Client: The target is the cyclin-dependent kinases regulatory subunit from Kickxellaceae.

Target sequence: MMAMKNDKGADGKGRALPGAKPVDTRPKLTFEEQRILDISKYAGDIYYSERYSDDEFEYRHVSMPDGLRRYLPAPPRIMEEIEWRSLGVQQSAGWEHYMVHVPEPHVLLFKRAKNTPQIKYPFRLR

Starting nanobody: QVQLVESGGGLVQPGRSLRLSCAASGYTFIIWLMAWYRQAPGKQRELVASITIGGTTVYADSVKGRFTISRDNGKNTVYLQMNSLKPEDTAVYYCNVLFGEYWGQGTQVTVSS

Predicted complex (target, then binder):
């Protein structure tokens, strides 16, 4: 809840008391603070496709839900690993964002060398 | 072997300070988000503070101004400096990474006269 005025005070019309400034008790969130909260809320909705491979690489796509799309780079571009991990993508090591999917930029295209070692973590990685 | 190990808890008098540490060992990539949670008896686990690799922090209202979260990115280690401790800060404190489902044993903090 927010600071709601309630009491009629000296001015029964519901206005703030004379000489008082309203106190906003709700913190304003920065863009980065909102991102942390949105990832907490929406990371479970990130879709991780099945993998496809050729002779050298395996591939997958990762689809970002509506609640996280505002955090994608605008205009769309290839992201470094720390950047796409900072969107809440929780996949194992070795994946490279290698191509922008122009018709659907929220679909992130990844590749990884087929011989990448897999490490088991105490948290879920896809 | 990948592990999360909390330390630094103890019994202290109100108004005193403690510093918690949590090392995330065995990771092959930098952990972009690290956090401290706490759980008091009979209550649900609640977020205390979180910090990104770039230093952006979020604090629970009940600890803002008294607690400071920090991290050493090279060691994947997160710290919680707890000043002006109150009895209501009594809880088991847990570290967590990446909103993960893993919860270790935590470290007990007890604030009592």

Consultant: All structures and outcomes here are computed, so every effect on binding is a model's prediction, not measured in an assay.

Client: Numbering sequentially along each chain, what does W to R at position 32 of the nanobody do?

Consultant: The calculation strongly disfavors it against the reference, our running best, which for now is the starting design. W32, in CDR1, rests against the target's helical residues I39, R85 and S86 and hydrogen-bonds to the backbone of R85. Arginine leaves no reliable pose, probably because it removes a broad ring and brings positive charge near the target's R85.

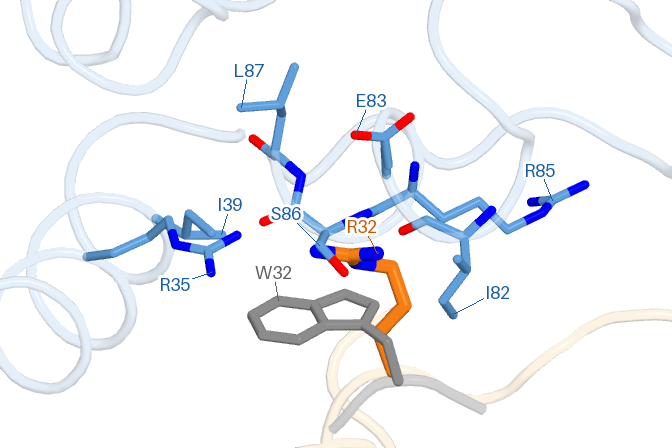
W to R at position 32, overlaid on the reference pose near target I39, R85 and S86, with the old side chain gray, the new orange and the target blue. Dashes in these pictures mark polar contacts in a single prediction; some don't hold up in repeat predictions, and the text doesn't count them.

Client: What about L to V at position 98, in CDR3?

Consultant: That design is less likely to bind, by the model. L98 touches target F123, and its backbone hydrogen-bonds to target Q90. With valine the placement becomes uncertain; branching so near the backbone may strain that bond.

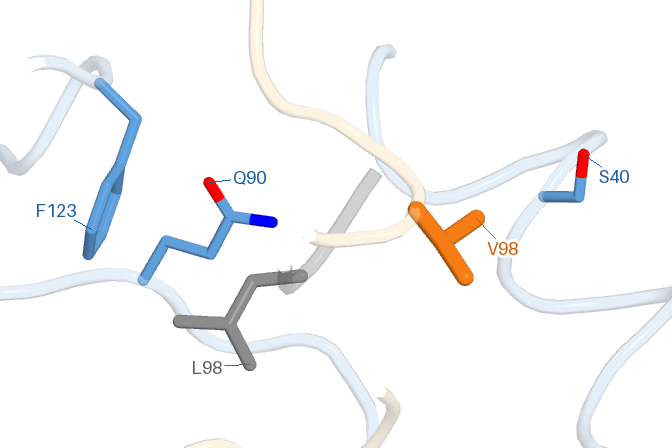
L to V at position 98, overlaid near target Q90 and F123.

Client: And W to A at position 32 with Y to V at position 102?

Consultant: The pair is disfavored by the calculation. Alanine removes the ring lying against target I39, R85 and S86, while valine replaces the CDR3 ring touching target P122. No dependable pose emerges, and either loss could be responsible.

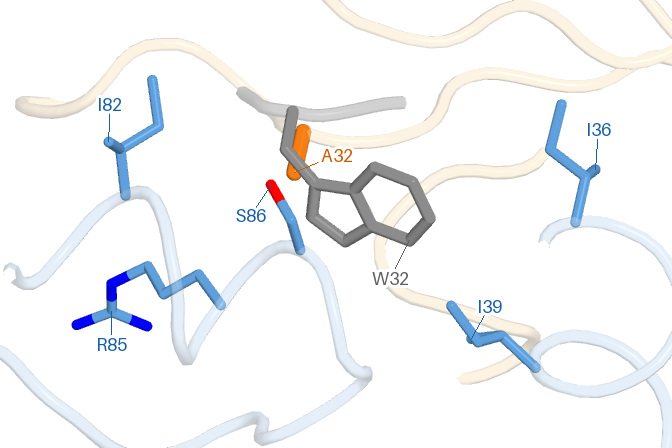
W to A at position 32, with target I39, R85 and S86.

Client: How does Y to D at position 27 fare?

Consultant: The model rates it less likely to bind. Y27, in CDR1, lies against Y121 and F123, aromatic residues in a target loop. Aspartate is short and charged, presumably a poor partner for those rings, and its pose is unresolved.

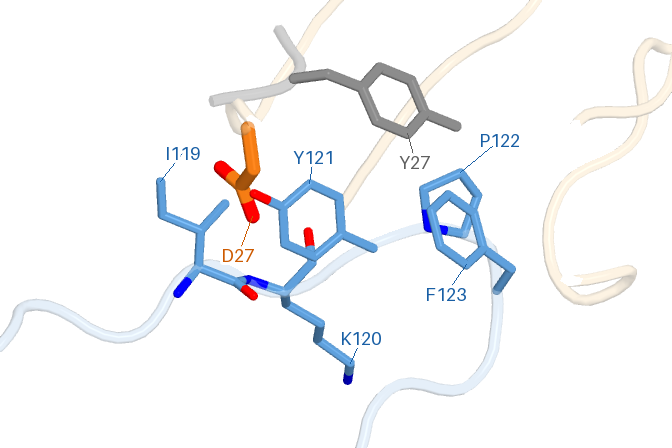
Y to D at position 27, overlaid near target Y121 and F123.

Client: And Y to Q at position 27?

Consultant: This is also disfavored by the calculation. Glutamine is neutral and longer, yet gives no trustworthy pose, which suggests that charge alone does not explain the aspartate result. Both lack tyrosine's flat face for target Y121 and F123.

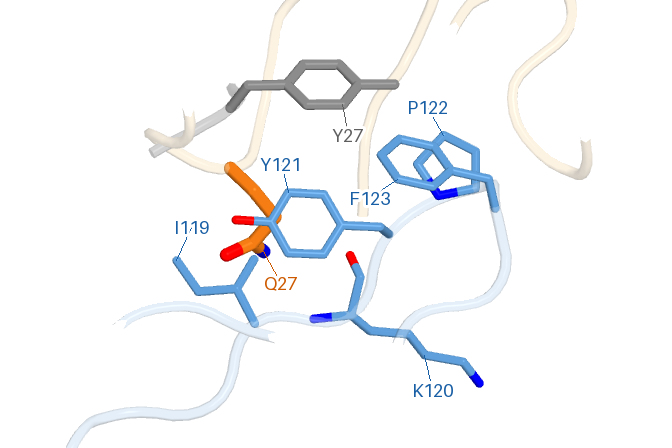
Y to Q at position 27, overlaid near target Y121 and F123.

Client: What of Y to R at position 27 with T to F at position 52?

Consultant: Binding is less likely, by the model. Y27's ring leaves the target's aromatic loop, and a bulky ring replaces T52, a small CDR2 residue against target I36. The complex is poorly defined, so I cannot separate lost packing from possible crowding.

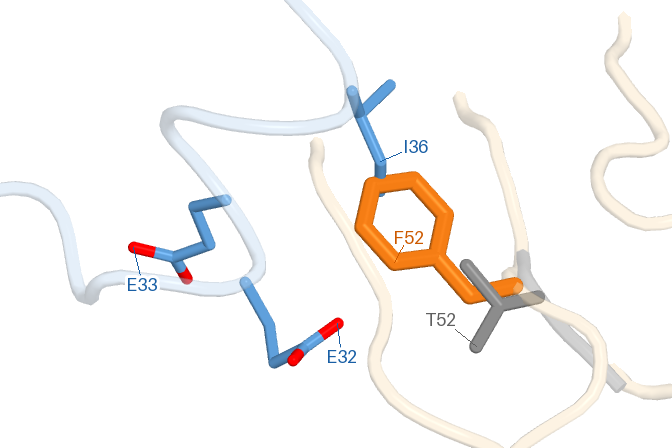
T to F at position 52, overlaid near target E32, E33 and I36.

Client: What happens with F to P at position 99?

Consultant: It is heavily disfavored by the calculation. F99, in CDR3, covers I39 and S40 on a target helix, and proline yields no convincing pose. It removes the aromatic ring and may also distort the backbone beside the bond from binder L98 to target Q90.

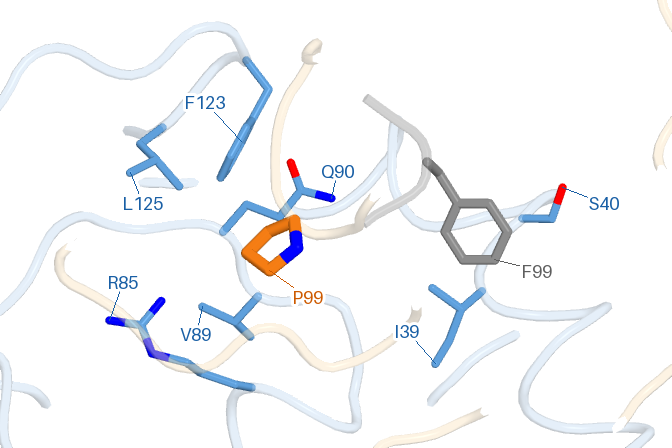
F to P at position 99, overlaid near target I39, S40 and Q90.

Client: Consider F to W at position 29 with L to I at position 98.

Consultant: That design is far less likely to bind, by the model, and has no settled pose. In the reference, CDR1's F29 nestles among target R85, Y121, F123 and L125. Tryptophan may be too large there, and isoleucine branches near the backbone that bonds to target Q90. Either or both could matter.

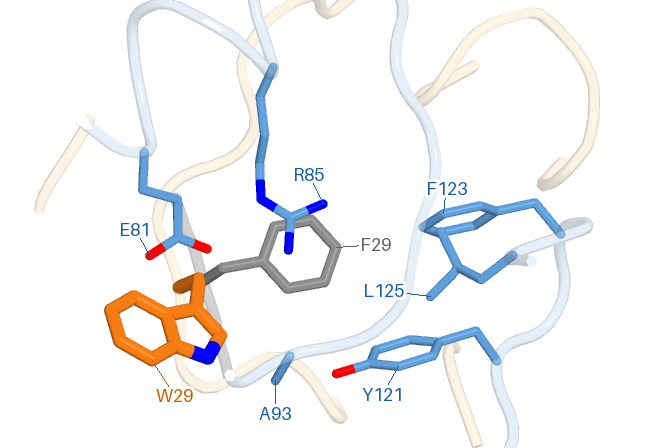
F to W at position 29, overlaid near target R85, Y121, F123 and L125.

Client: And F to M at position 29 alone?

Consultant: The calculation disfavors it. Methionine stays hydrophobic, but no reliable placement replaces F29's contacts with target R85, Y121, F123 and L125. A flexible, unbranched chain may fill that space less well.

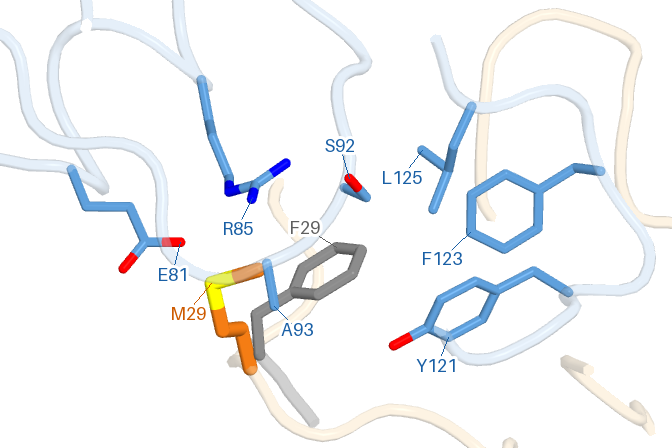
F to M at position 29, overlaid near target R85, Y121, F123 and L125.

Client: What does I to S at position 30 do?

Consultant: The model sees essentially no change. I30, in CDR1, only grazes target I82. In a shifted pose, serine hydrogen-bonds to target E32 and makes backbone hydrogen bonds with E32 and R35. Meanwhile binder Y27 leaves target Y121 and F123, and binder T28 leaves I119. Gains and losses appear to cancel, and the reference stays.

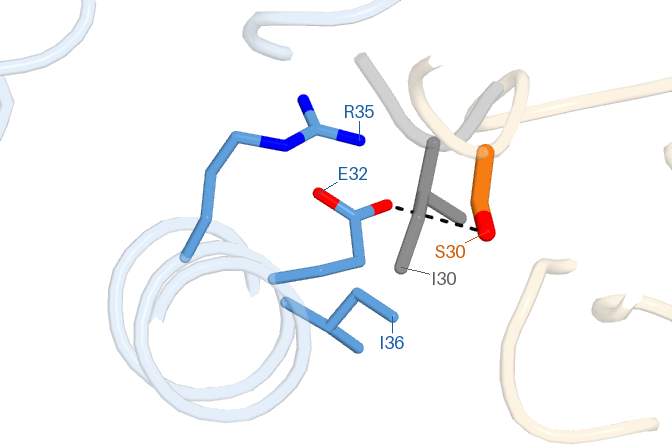
I to S at position 30, with the old binder overlaid on the new pose near target E32 and R35.

Client: How about Y to M at position 27 with F to L at position 29?

Consultant: Together they are disfavored by the calculation. Both original rings touch target Y121 and F123, and with aliphatic chains in their place the pose is uncertain. This design cannot tell us what either replacement does alone.

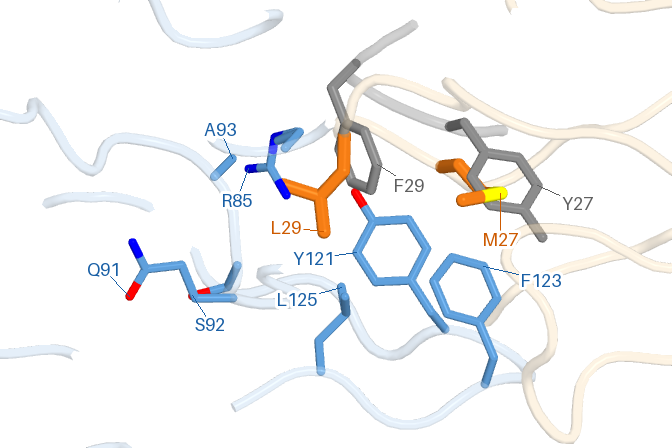
Y to M at position 27 and F to L at position 29, overlaid near target R85, Y121 and F123.

Client: And F to T at position 29?

Consultant: It is less likely to bind, by the model, which cannot place it with confidence. Threonine is short and partly polar, probably unable to span the space F29 occupies between target R85 and L125.

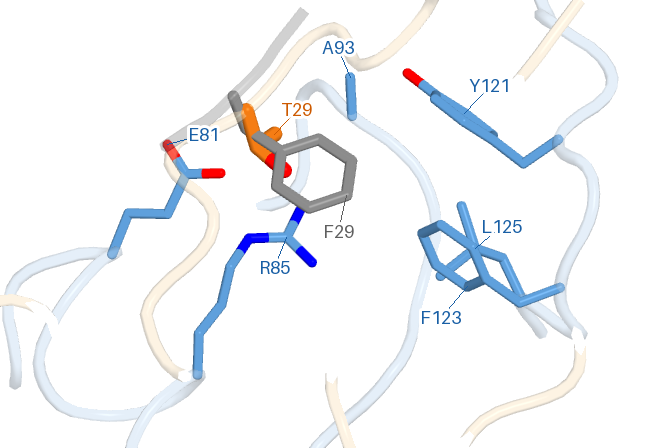
F to T at position 29, overlaid near target R85, Y121 and L125.

Client: What about Y to L at position 27?

Consultant: The calculation disfavors leucine here, and no clear pose results. Hydrophobicity alone seems insufficient to replace Y27 against target Y121 and F123.

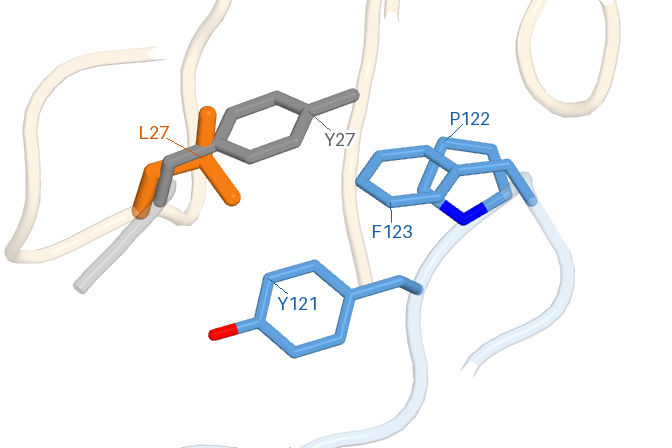
Y to L at position 27, overlaid near target Y121, P122 and F123.

Client: And Y to W at position 27?

Consultant: Tryptophan, too, is disfavored by the calculation. It keeps an aromatic face for target Y121 and F123, yet its placement is unreliable. I infer that tyrosine's particular size and shape suit this spot.

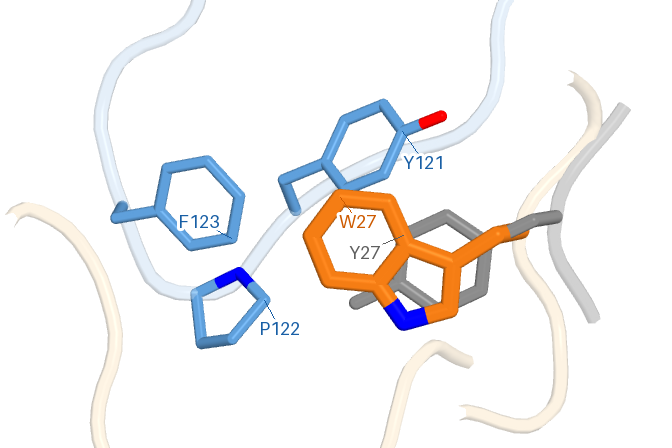
Y to W at position 27, with target Y121, P122 and F123.

Client: What comes of L to N at position 98?

Consultant: It is strongly favored by the calculation and becomes the reference. Asparagine keeps the backbone hydrogen bond to target Q90 but gives up leucine's contact with F123. Binder V97 also leaves F123, and Y27 leaves target Y121. These contacts do not explain the gain. Asparagine may accommodate the local backbone shape better than leucine or valine, but that is conjecture.

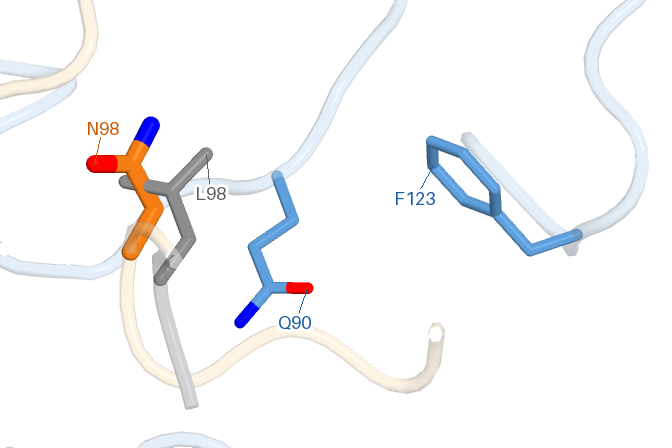
L to N at position 98, with target Q90 and F123.

Client: With N98 in place, what about V to F at position 58?

Consultant: By the model, binding is much less likely. V58, in CDR2, fits against E33, I36 and L37 on a target helix. Phenylalanine gives no credible pose, suggesting too little room for a ring.

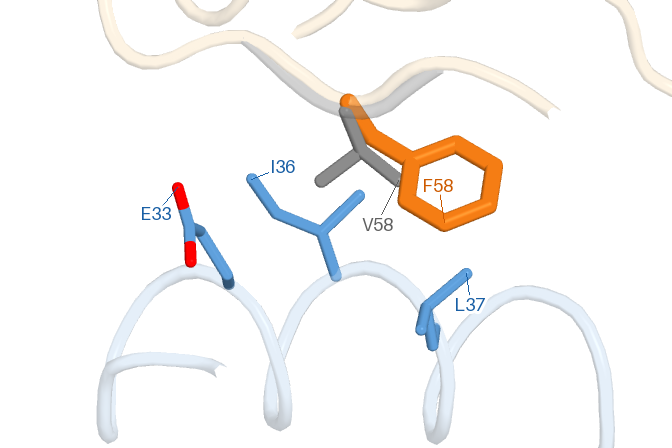
V to F at position 58, overlaid near target E33, I36 and L37.

Client: And F to L at position 29, on the same reference?

Consultant: This is favored by the calculation and carried forward. Leucine retains the contacts with target R85, Y121 and L125, adds A93 and forms a backbone hydrogen bond with Y121. Binder Y27 regains Y121 as well. A compact, branched hydrophobe may fit better than flexible methionine or short threonine. The earlier disfavored design containing L29 also had M27 and lacked N98, so context may matter.

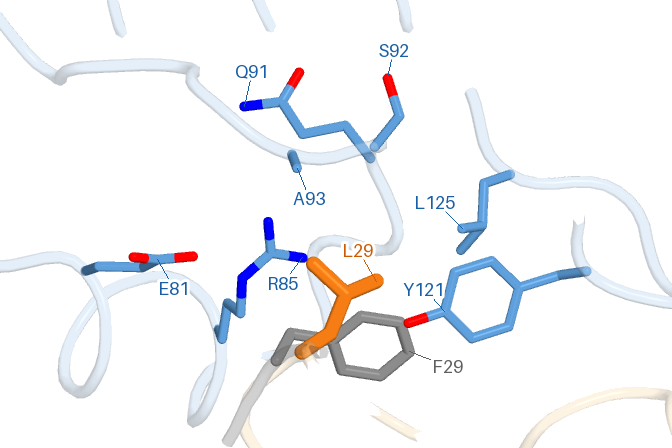
F to L at position 29, with target R85, A93, Y121 and L125.

Client: What of S to N at position 50 with G to L at position 100?

Consultant: The pair is more likely to bind, by the model, and joins the reference. In CDR2, S50 only brushes target I36, whereas asparagine packs against it. In CDR3, G100 hardly reaches target Q90, whereas leucine meets F123. Binder V2 gains target F123 and binder T56 gains E33, while L29 trades Y121, hydrogen bond included, and L125 for S92. Fuller packing plausibly helps, but neither replacement can be credited alone.

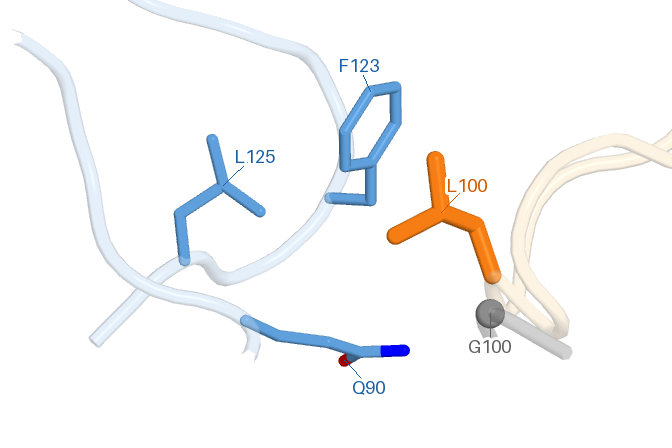
G to L at position 100, with target Q90, F123 and L125.

Client: And F to S at position 99?

Consultant: The calculation strongly disfavors it. Serine is too small to cover target I39 and S40 as F99 does, and no firm pose remains. Since it lacks proline's backbone constraint, the lost ring is the likely common cause.

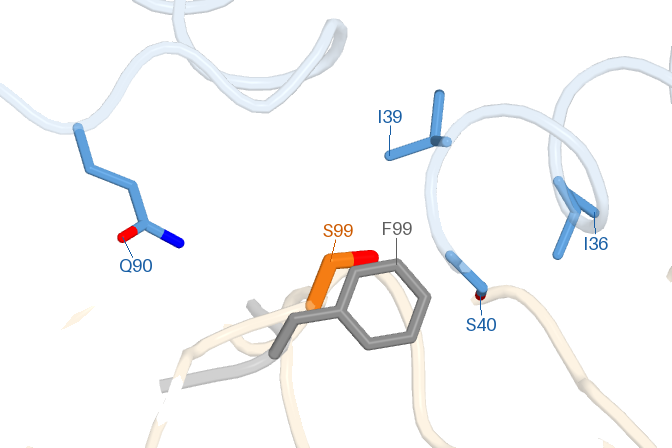
F to S at position 99, overlaid near target I39 and S40.

Client: Which design is best overall?

Consultant: The one carrying L29, N50, N98 and L100. By the model, it is far more likely to bind than the start, and its interface is confidently predicted.

Final sequence: QVQLVESGGGLVQPGRSLRLSCAASGYTLIIWLMAWYRQAPGKQRELVANITIGGTTVYADSVKGRFTISRDNGKNTVYLQMNSLKPEDTAVYYCNVNFLEYWGQGTQVTVSS

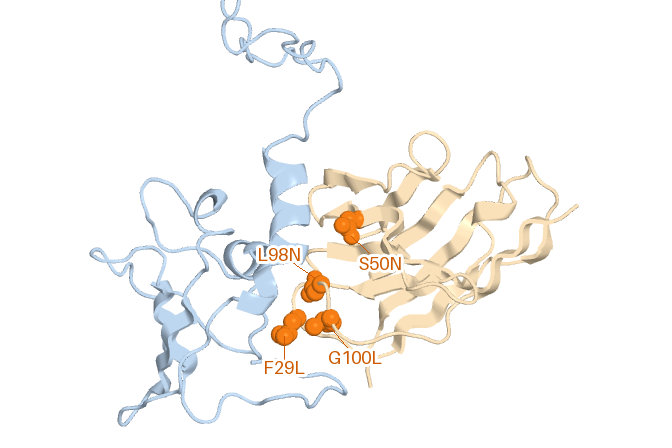
The final complex, with the target pale blue, the binder pale orange and the side chains that differ from the start as orange spheres.

Client: What does this target want from a binder?

Consultant: On the target's helices, the predictions favor aromatic rings at binder positions 32 and 99: tryptophan against I39, R85 and S86, and phenylalanine against I39 and S40. Around target I36 they favor modest side chains, notably V58, accompanied by N50, T52 and T56.

At the target's loop from Y121 to F123, they favor tyrosine at binder position 27, supported by V2, T28, L100 and Y102, though L100 is assessed only together with N50. Position 29 does best with leucine, near target R85, S92 and A93. Asparagine at 98, keeping the backbone bond to target Q90, gives the largest predicted gain.

The predictions argue against losing the rings at 32 or 99, replacing Y27 even with tryptophan, adding bulk at 58, valine at 98, and methionine or threonine at 29. New hydrogen bonds bring no predicted advantage at position 30, where they come at the cost of packing elsewhere.